# Designing an antibody against a beta helix protein

How can a binder cover greasy side chains while satisfying the charges among them? This site, on a right-handed beta helix domain-containing protein from Microcoleaceae, mixes aromatic and aliphatic residues with acids and bases across its strands and loops. The binder is an antibody Fv. All structures and binding effects here are computed, not measured at the bench.

Target: MDGEGILMQECCGGTTVKNVMIKNNQGNAYIGLYKVQEINHATIENNQILGSDIFVMADTNNQPYRMNQVKIINNQVSGNILAKASLGGQGNEISGNRGNQGGKLEYSCSIEVNNNSGFNTQPCFPLR

Starting design: VH: QVQLQQSGPELVRPGVSVKISCKGSGYTFTSYAMHWVKQSHAESLEWIGVIYPDSGDTNYNQKFKDKATMTVDISSSTAYLELARLTSEDSAIYYCARDGEKKDFLAYWGQGTLVTVSS VL: DIVMTQTPKFLLVSAGDKVTITCKASQSVSFFLTWYQQKPGQSPKLLIYYMWDLATGVPDRFTGSGYGTDFTFTISTVQAEDLAVYFCQQDNSYPLTFGGGTKVEIK

Backbone model:
């Protein structure tokens, strides 16, 4: 919301985000997908995020949510990358992203993570 | 059930040291970090530092580096906070708190230990 | 150190009212923002972490939002048992730092 960013969030009580492509953007804008019931087929690819983050998260423990086929690939991110999947998430991937040694890479243990560099990797979140 | 049981209140004179204990139960002690937090009379919360029981590694708030020493005894699942050379400014409630999912938010808190420094 | 400025310091409300508390960070803390509740005579209790994620067993009348430097905590319909001091905390950078607290009283 604040600053320049791409934000998708719950608007009308349990929104499902489907078939989202966020590609080839450049700037200090963040990319956030959160406060939604389900994320299904979302690709965040080839973005250059200077001084900000990418975050994709399932909702709170009051509503079970799913994250499937979320791809965070080949981005240049000077900030953090966070992907927190709910139970049952499949086909999610964080691959080929490049950082500047200043950000954290945080993810649920079910997510496939390959060939990322320049991040301070943290322990993954266990499945619930 | 995760539980953090702290030692009882301390009433001490200026210049001495006190050592507070925090016994963890209901979880694998070496798998989670232990934090210490000071709550002064003004109800302000100040982070003292964190200790990682598996390695013994610590990170201190610089403000407390010469005041506080954090240690653990893995065999008893107990963390310790030692406060040196006490003054009236050290009078506070001291909490131990375990991290959440190996992240730096504080998911479980002990009941607190009141330390009173009086002449 | 990252300074967390919490407003208001005090709220007197009626049961059923909406409570809104603001936490502002002196620099970006990204999504690393946590909310605690401290009832009288008790230790703090985790309510929300990562700006909006509810801790296990926390009722859904508690919500969080925000990102970066500006964060909001809301109780949608306050209940008598919500009488407490509420604290925000950033966990982006050491030293971890807390807001100055907001005391919520129910009339």

H: and L: mark the antibody's heavy and light chains, each numbered sequentially; unprefixed residues belong to the target. Each variant is made from the best design so far, the working design, and compared with it.

## 1. L:S30D, L:F31Y and L:F32Y

What happens when CDR-L1 gains an acid and two hydroxyls?

Prediction: The variant ranks far worse, with no reliable pose. Originally, L:Ser30 hydrogen-bonds to Asp53 and Asn80, L:Phe31 lies against both plus Phe55 and Leu82, and L:Phe32 meets Asn80, Lys104 and Glu106. An acid beside Asp53 may be repelled, but no edit can be singled out.

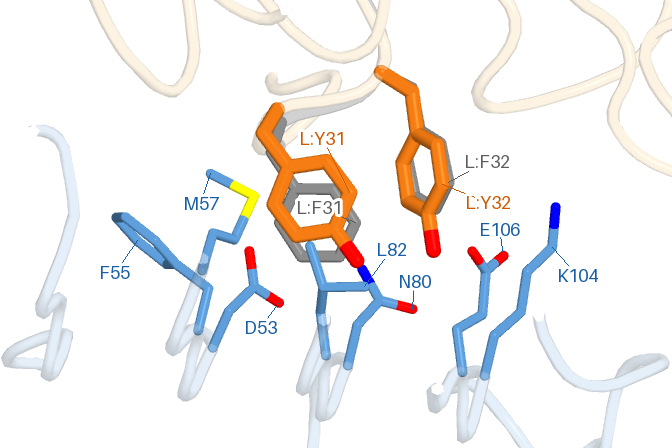
L:F31Y and L:F32Y overlaid on the earlier pose near Phe55, Asn80 and Glu106, with old side chains gray, new ones orange and target residues blue. These views use one predicted model apiece and draw its polar contacts as dashes; the description keeps to bonds found in a majority of the models.

## 2. L:Y50N

Can asparagine replace this CDR-L2 tyrosine?

Prediction: It ranks far worse, and its placement is uncertain. L:Tyr50 covers Leu82, Glu106 and Phe125 while hydrogen-bonding to Glu106. Asparagine can form hydrogen bonds too, but probably lacks the reach and nonpolar surface.

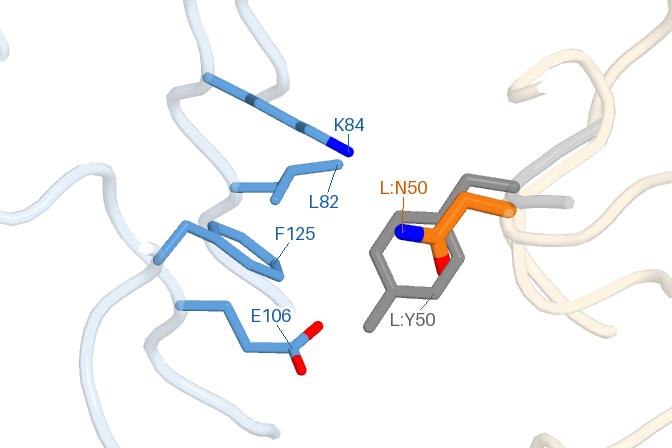
L:Y50N beside Leu82, Glu106 and Phe125.

## 3. L:W52F

How does a smaller aromatic fare in CDR-L2?

Prediction: Phenylalanine ranks worse. It keeps the tryptophan's contacts with Tyr34, Lys35, Met57 and Ala58 but misses Asp59 and Thr60, suggesting that one ring cannot span this surface. H:Glu101 also loses contact with Phe125.

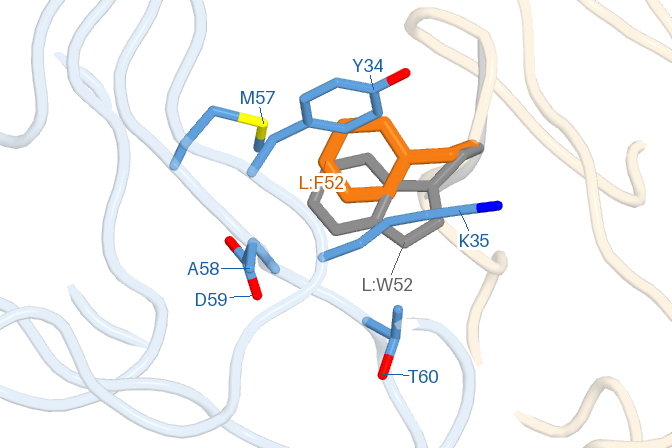
L:W52F near Tyr34, Lys35 and Met57 through Thr60.

## 4. H:E101L, L:Y49Q and L:M51T

What follows from editing CDR-H3, the light framework and CDR-L2 together?

Prediction: The combination ranks far worse and finds no convincing pose. In the working design, H:Glu101 rests on Phe125, L:Tyr49 grazes Lys84 and Arg128, and L:Met51 nestles against Tyr34 and Phe55. Shortening the methionine could cost packing, though any edit might contribute.

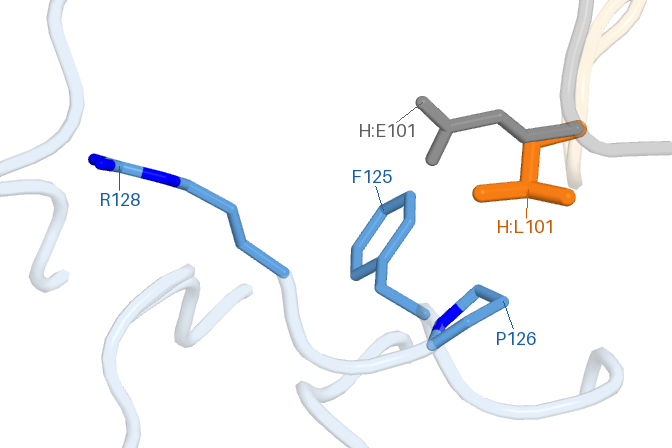
H:E101L near Phe125, Pro126 and Arg128.

## 5. L:F32H, L:W52E and L:T56E

How do three more polar side chains compare?

Prediction: They rank worse. L:His32 trades the phenylalanine's packing for a hydrogen bond to Glu106. L:Glu52 forms a salt bridge with Lys35 but gives up the tryptophan's other contacts, and L:Glu56 loses the threonine's hydrogen bond to Arg128. New bonds, including ones elsewhere to Asn80 and Lys104, apparently cannot repay these losses.

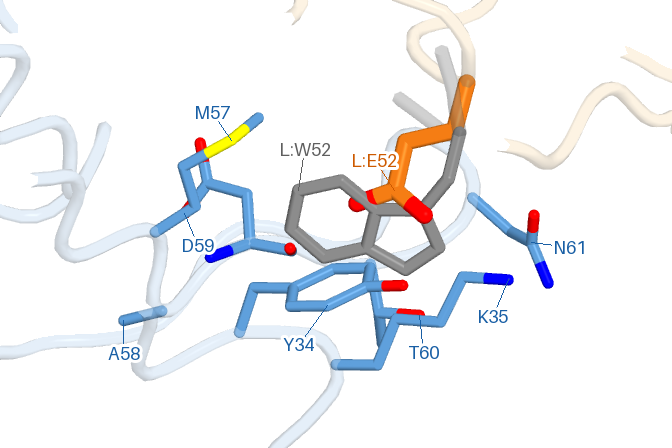
L:W52E near Tyr34, Lys35 and Met57.

## 6. L:M51L

Are methionine and leucine interchangeable here?

Prediction: Leucine ranks far worse, leaving the pose unresolved. Both are hydrophobic, so shape is the likely issue: methionine's flexible, unbranched chain may fit against Tyr34 and Phe55 where a branched one cannot.

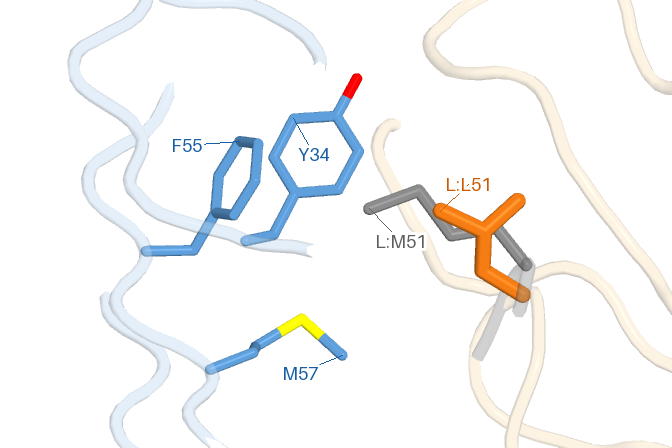
L:M51L beside Tyr34, Phe55 and Met57.

## 7. L:Y50A

What does trimming L:Tyr50 to a methyl group do?

Prediction: The result ranks far worse, without a dependable pose. Alanine cannot hydrogen-bond to Glu106 through its side chain and offers Leu82 and Phe125 little surface. Like asparagine, it is probably too short.

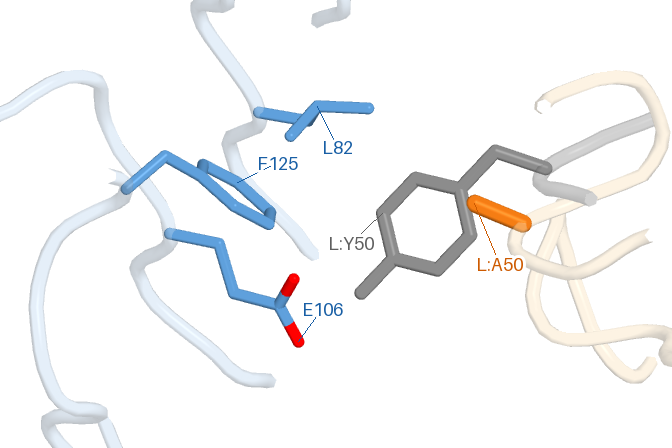
L:Y50A beside Leu82, Glu106 and Phe125.

## 8. H:K102I, L:Y50R and L:L54H

What comes of placing arginine at L:50 alongside two other edits?

Prediction: The ranking is about unchanged. L:Arg50 loses Phe125 but still reaches Leu82 and forms a salt bridge with Glu106, suggesting that a long hydrogen-bond donor can serve here. H:Ile102 shifts from Pro123 to Gln122 and Phe125, and L:His54 bonds to Asn61 and, through its backbone, Arg128. Meanwhile H:Lys103 releases Pro123 and Phe125, so gains and losses may cancel. The starting sequence remains the working design.

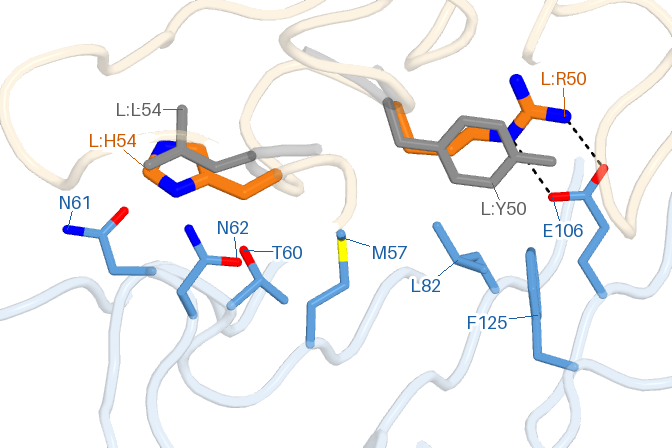
L:Y50R and L:L54H near Asn61, Leu82 and Glu106.

## 9. L:L54R

What does a positive charge do at the edge of CDR-L2?

Prediction: This variant ranks better and becomes the working design. The leucine only brushes Thr60, Asn61 and Asn62, and the arginine makes no stable contact. Elsewhere, H:Glu101 gains a salt bridge with Arg128 while L:Tyr50 loses its hydrogen bond to Glu106. The contacts give no clear explanation, and the benefit may be indirect.

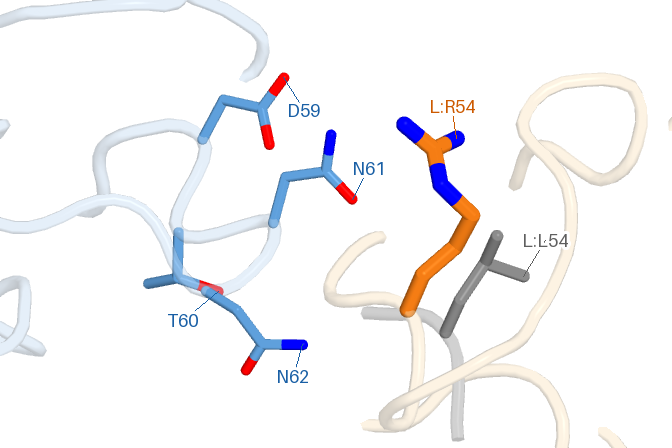
L:L54R near Asp59, Thr60, Asn61 and Asn62.

## 10. H:K103R

Does it matter which basic residue CDR-H3 presents?

Prediction: Arginine ranks far worse. It keeps the lysine's salt bridge with Glu106 and contact with Phe125, but loses the hydrogen bond to Pro123's backbone. L:Phe32 also parts from Lys104 and Glu106, and L:Tyr49 from Lys84. With these neighbors, the bulkier group may disturb the fit.

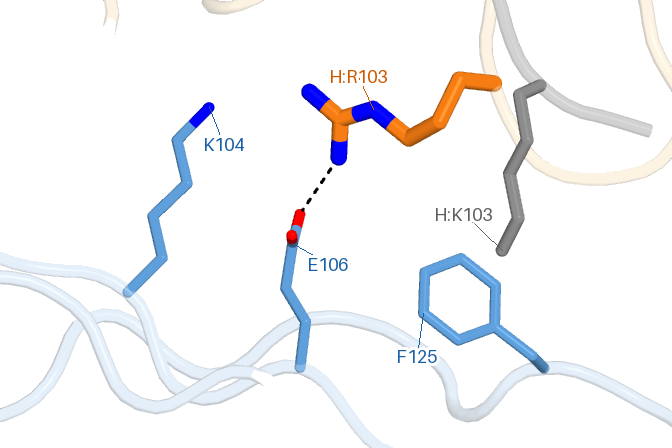
H:K103R near Lys104, Glu106 and Phe125, with the old binder overlaid on the new pose.

## 11. L:W52F

How does this edit behave with L:Arg54 present?

Prediction: Now it ranks far worse. Phenylalanine holds Tyr34, Lys35 and Met57 but loses Ala58 and Asp59. Although L:Tyr50 regains its hydrogen bond to Glu106, the reduced coverage seems to matter more.

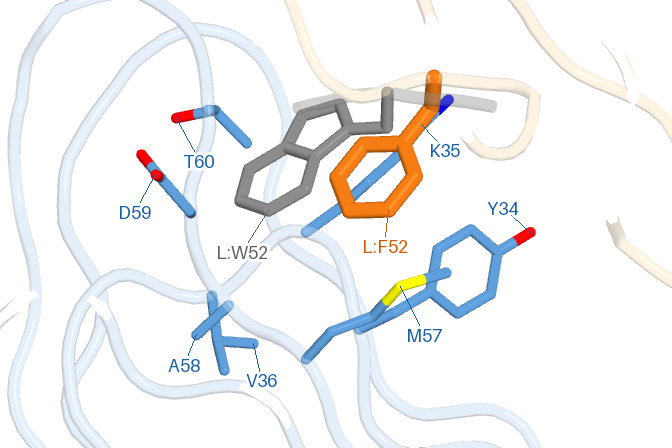
L:W52F near Tyr34, Lys35, Met57, Ala58 and Asp59.

## 12. H:S31D, H:K103R and L:F32Y

What happens when H:Arg103 comes with edits in CDR-H1 and CDR-L1?

Prediction: The trio ranks better, and all three edits join L:L54R in the working design. H:Arg103 keeps the lysine's links to Glu106, Pro123 and Phe125 and adds Gln122. L:Tyr32 gives up packing on Lys104 but hydrogen-bonds to Glu106, as L:Tyr50 does once more, and L:Asp53 gains a salt bridge with Arg128. Neither serine nor aspartate at H:31 holds a contact. Since H:K103R alone ranks far worse, its effect seems to depend on context, perhaps the network around Glu106; no single edit earns the credit.

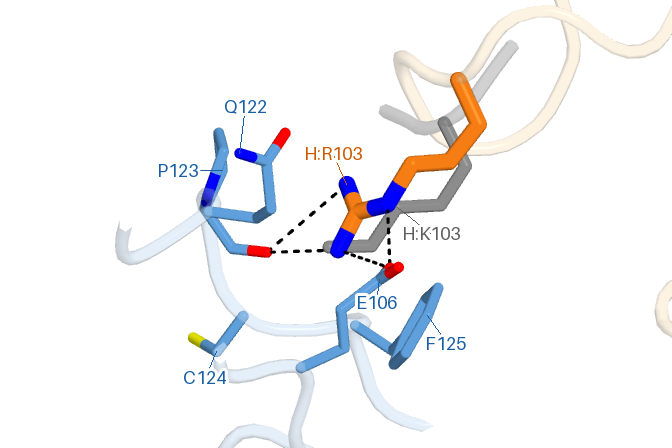
H:K103R beside Glu106, Gln122, Pro123 and Phe125.

## 13. H:E101Y, L:W52F and L:D53M

What if two acids become neutral while L:52 takes phenylalanine?

Prediction: This set ranks far worse. H:Tyr101 touches Pro126 instead of pairing with Lys84 and resting on Phe125. L:Met53 lies against Thr60 and Lys84 but forfeits the aspartate's hydrogen bond to Thr60 and salt bridges with Lys84 and Arg128. L:Phe52 again misses Ala58 and Asp59. Lost charge pairing plausibly adds to the smaller ring's cost.

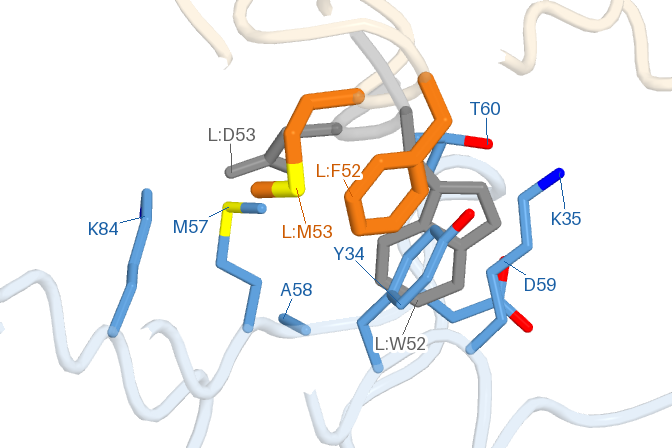
L:W52F and L:D53M near Tyr34, Met57, Thr60 and Lys84.

## 14. H:E101D, L:F31L and L:D53S

How do three smaller side chains fare?

Prediction: Together they rank far worse. H:Asp101 leaves Phe125 but pairs with both Lys84 and Arg128, whereas L:Ser53 loses those salt bridges. L:Leu31 keeps Leu82 and adds Met57, yet abandons Asp53, Phe55 and Asn80. H:Arg103 also loses its bond to Pro123 and sits near the like-charged Lys104. Any of these losses could matter.

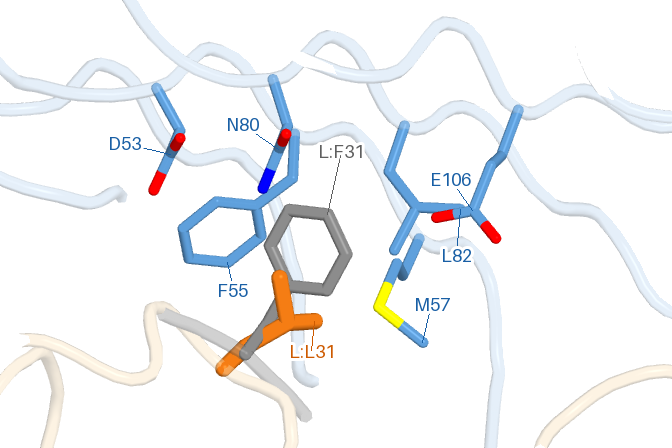
L:F31L near Asp53, Phe55, Met57, Asn80 and Leu82.

## 15. H:E101Y, L:Y32F and L:W52F

What results from this trio of aromatic replacements?

Prediction: The variant ranks far worse, and no trustworthy pose emerges. The edits remove the charge that pairs with Lys84, a hydroxyl that bonds to Glu106 and the large ring that reaches Ala58 and Asp59. Their separate effects cannot be resolved.

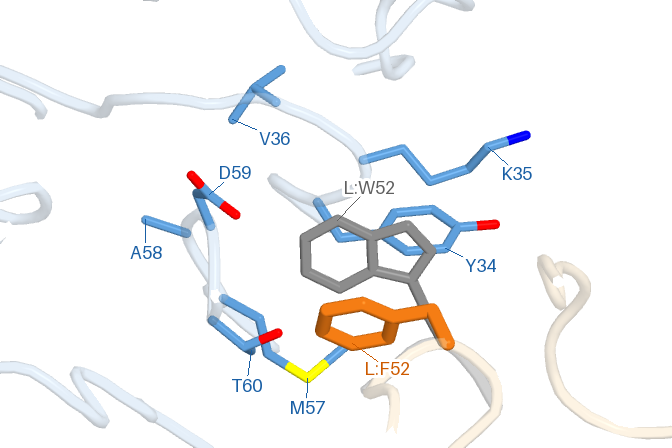
L:W52F overlaid on the earlier pose near Tyr34, Lys35, Met57 and Asp59.

## What this target wants from a binder

The best design overall is variant 12, carrying H:S31D, H:K103R, L:F32Y and L:L54R. It ranks far better than the start, with a confidently predicted interface.

Final design: VH: QVQLQQSGPELVRPGVSVKISCKGSGYTFTDYAMHWVKQSHAESLEWIGVIYPDSGDTNYNQKFKDKATMTVDISSSTAYLELARLTSEDSAIYYCARDGEKRDFLAYWGQGTLVTVSS VL: DIVMTQTPKFLLVSAGDKVTITCKASQSVSFYLTWYQQKPGQSPKLLIYYMWDRATGVPDRFTGSGYGTDFTFTISTVQAEDLAVYFCQQDNSYPLTFGGGTKVEIK

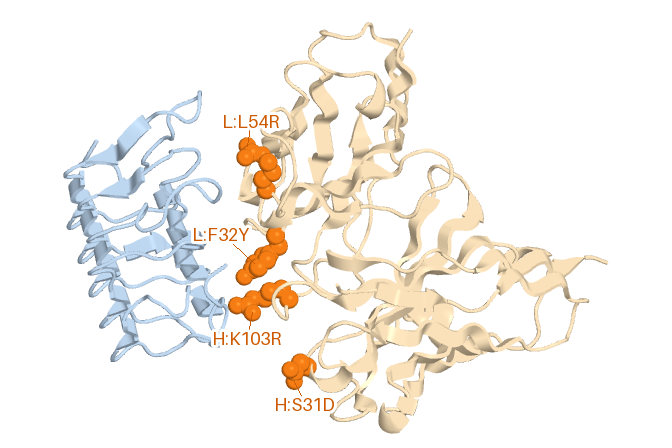
The final complex, with the target pale blue, the binder pale orange and side chains that differ from the start as orange spheres.

The predictions favor broad packing from the light chain: tryptophan at L:52 across Tyr34, Lys35 and Met57 through Asp59, and unbranched methionine at L:51 against Tyr34 and Phe55. L:50 needs a long side chain reaching both Leu82 and Glu106, such as tyrosine or, in one combination, arginine. L:Phe31 and the unedited framework residue L:Tyr67 cover Asp53 and Phe55, while L:Ser30 hydrogen-bonds to Asp53 and Asn80.

They also favor matched charges, though this evidence comes from combined edits. Glu106 takes hydrogen-bond donors at L:32 and L:50 and a base at H:103, while Lys84 and Arg128 are met by acids at L:53 and H:101. Arginine is preferred to leucine at L:54, for unclear reasons.

The predictions argue against shrinking L:50 or L:52, branching at L:51, stripping the acids that face Lys84, and introducing H:K103R on its own.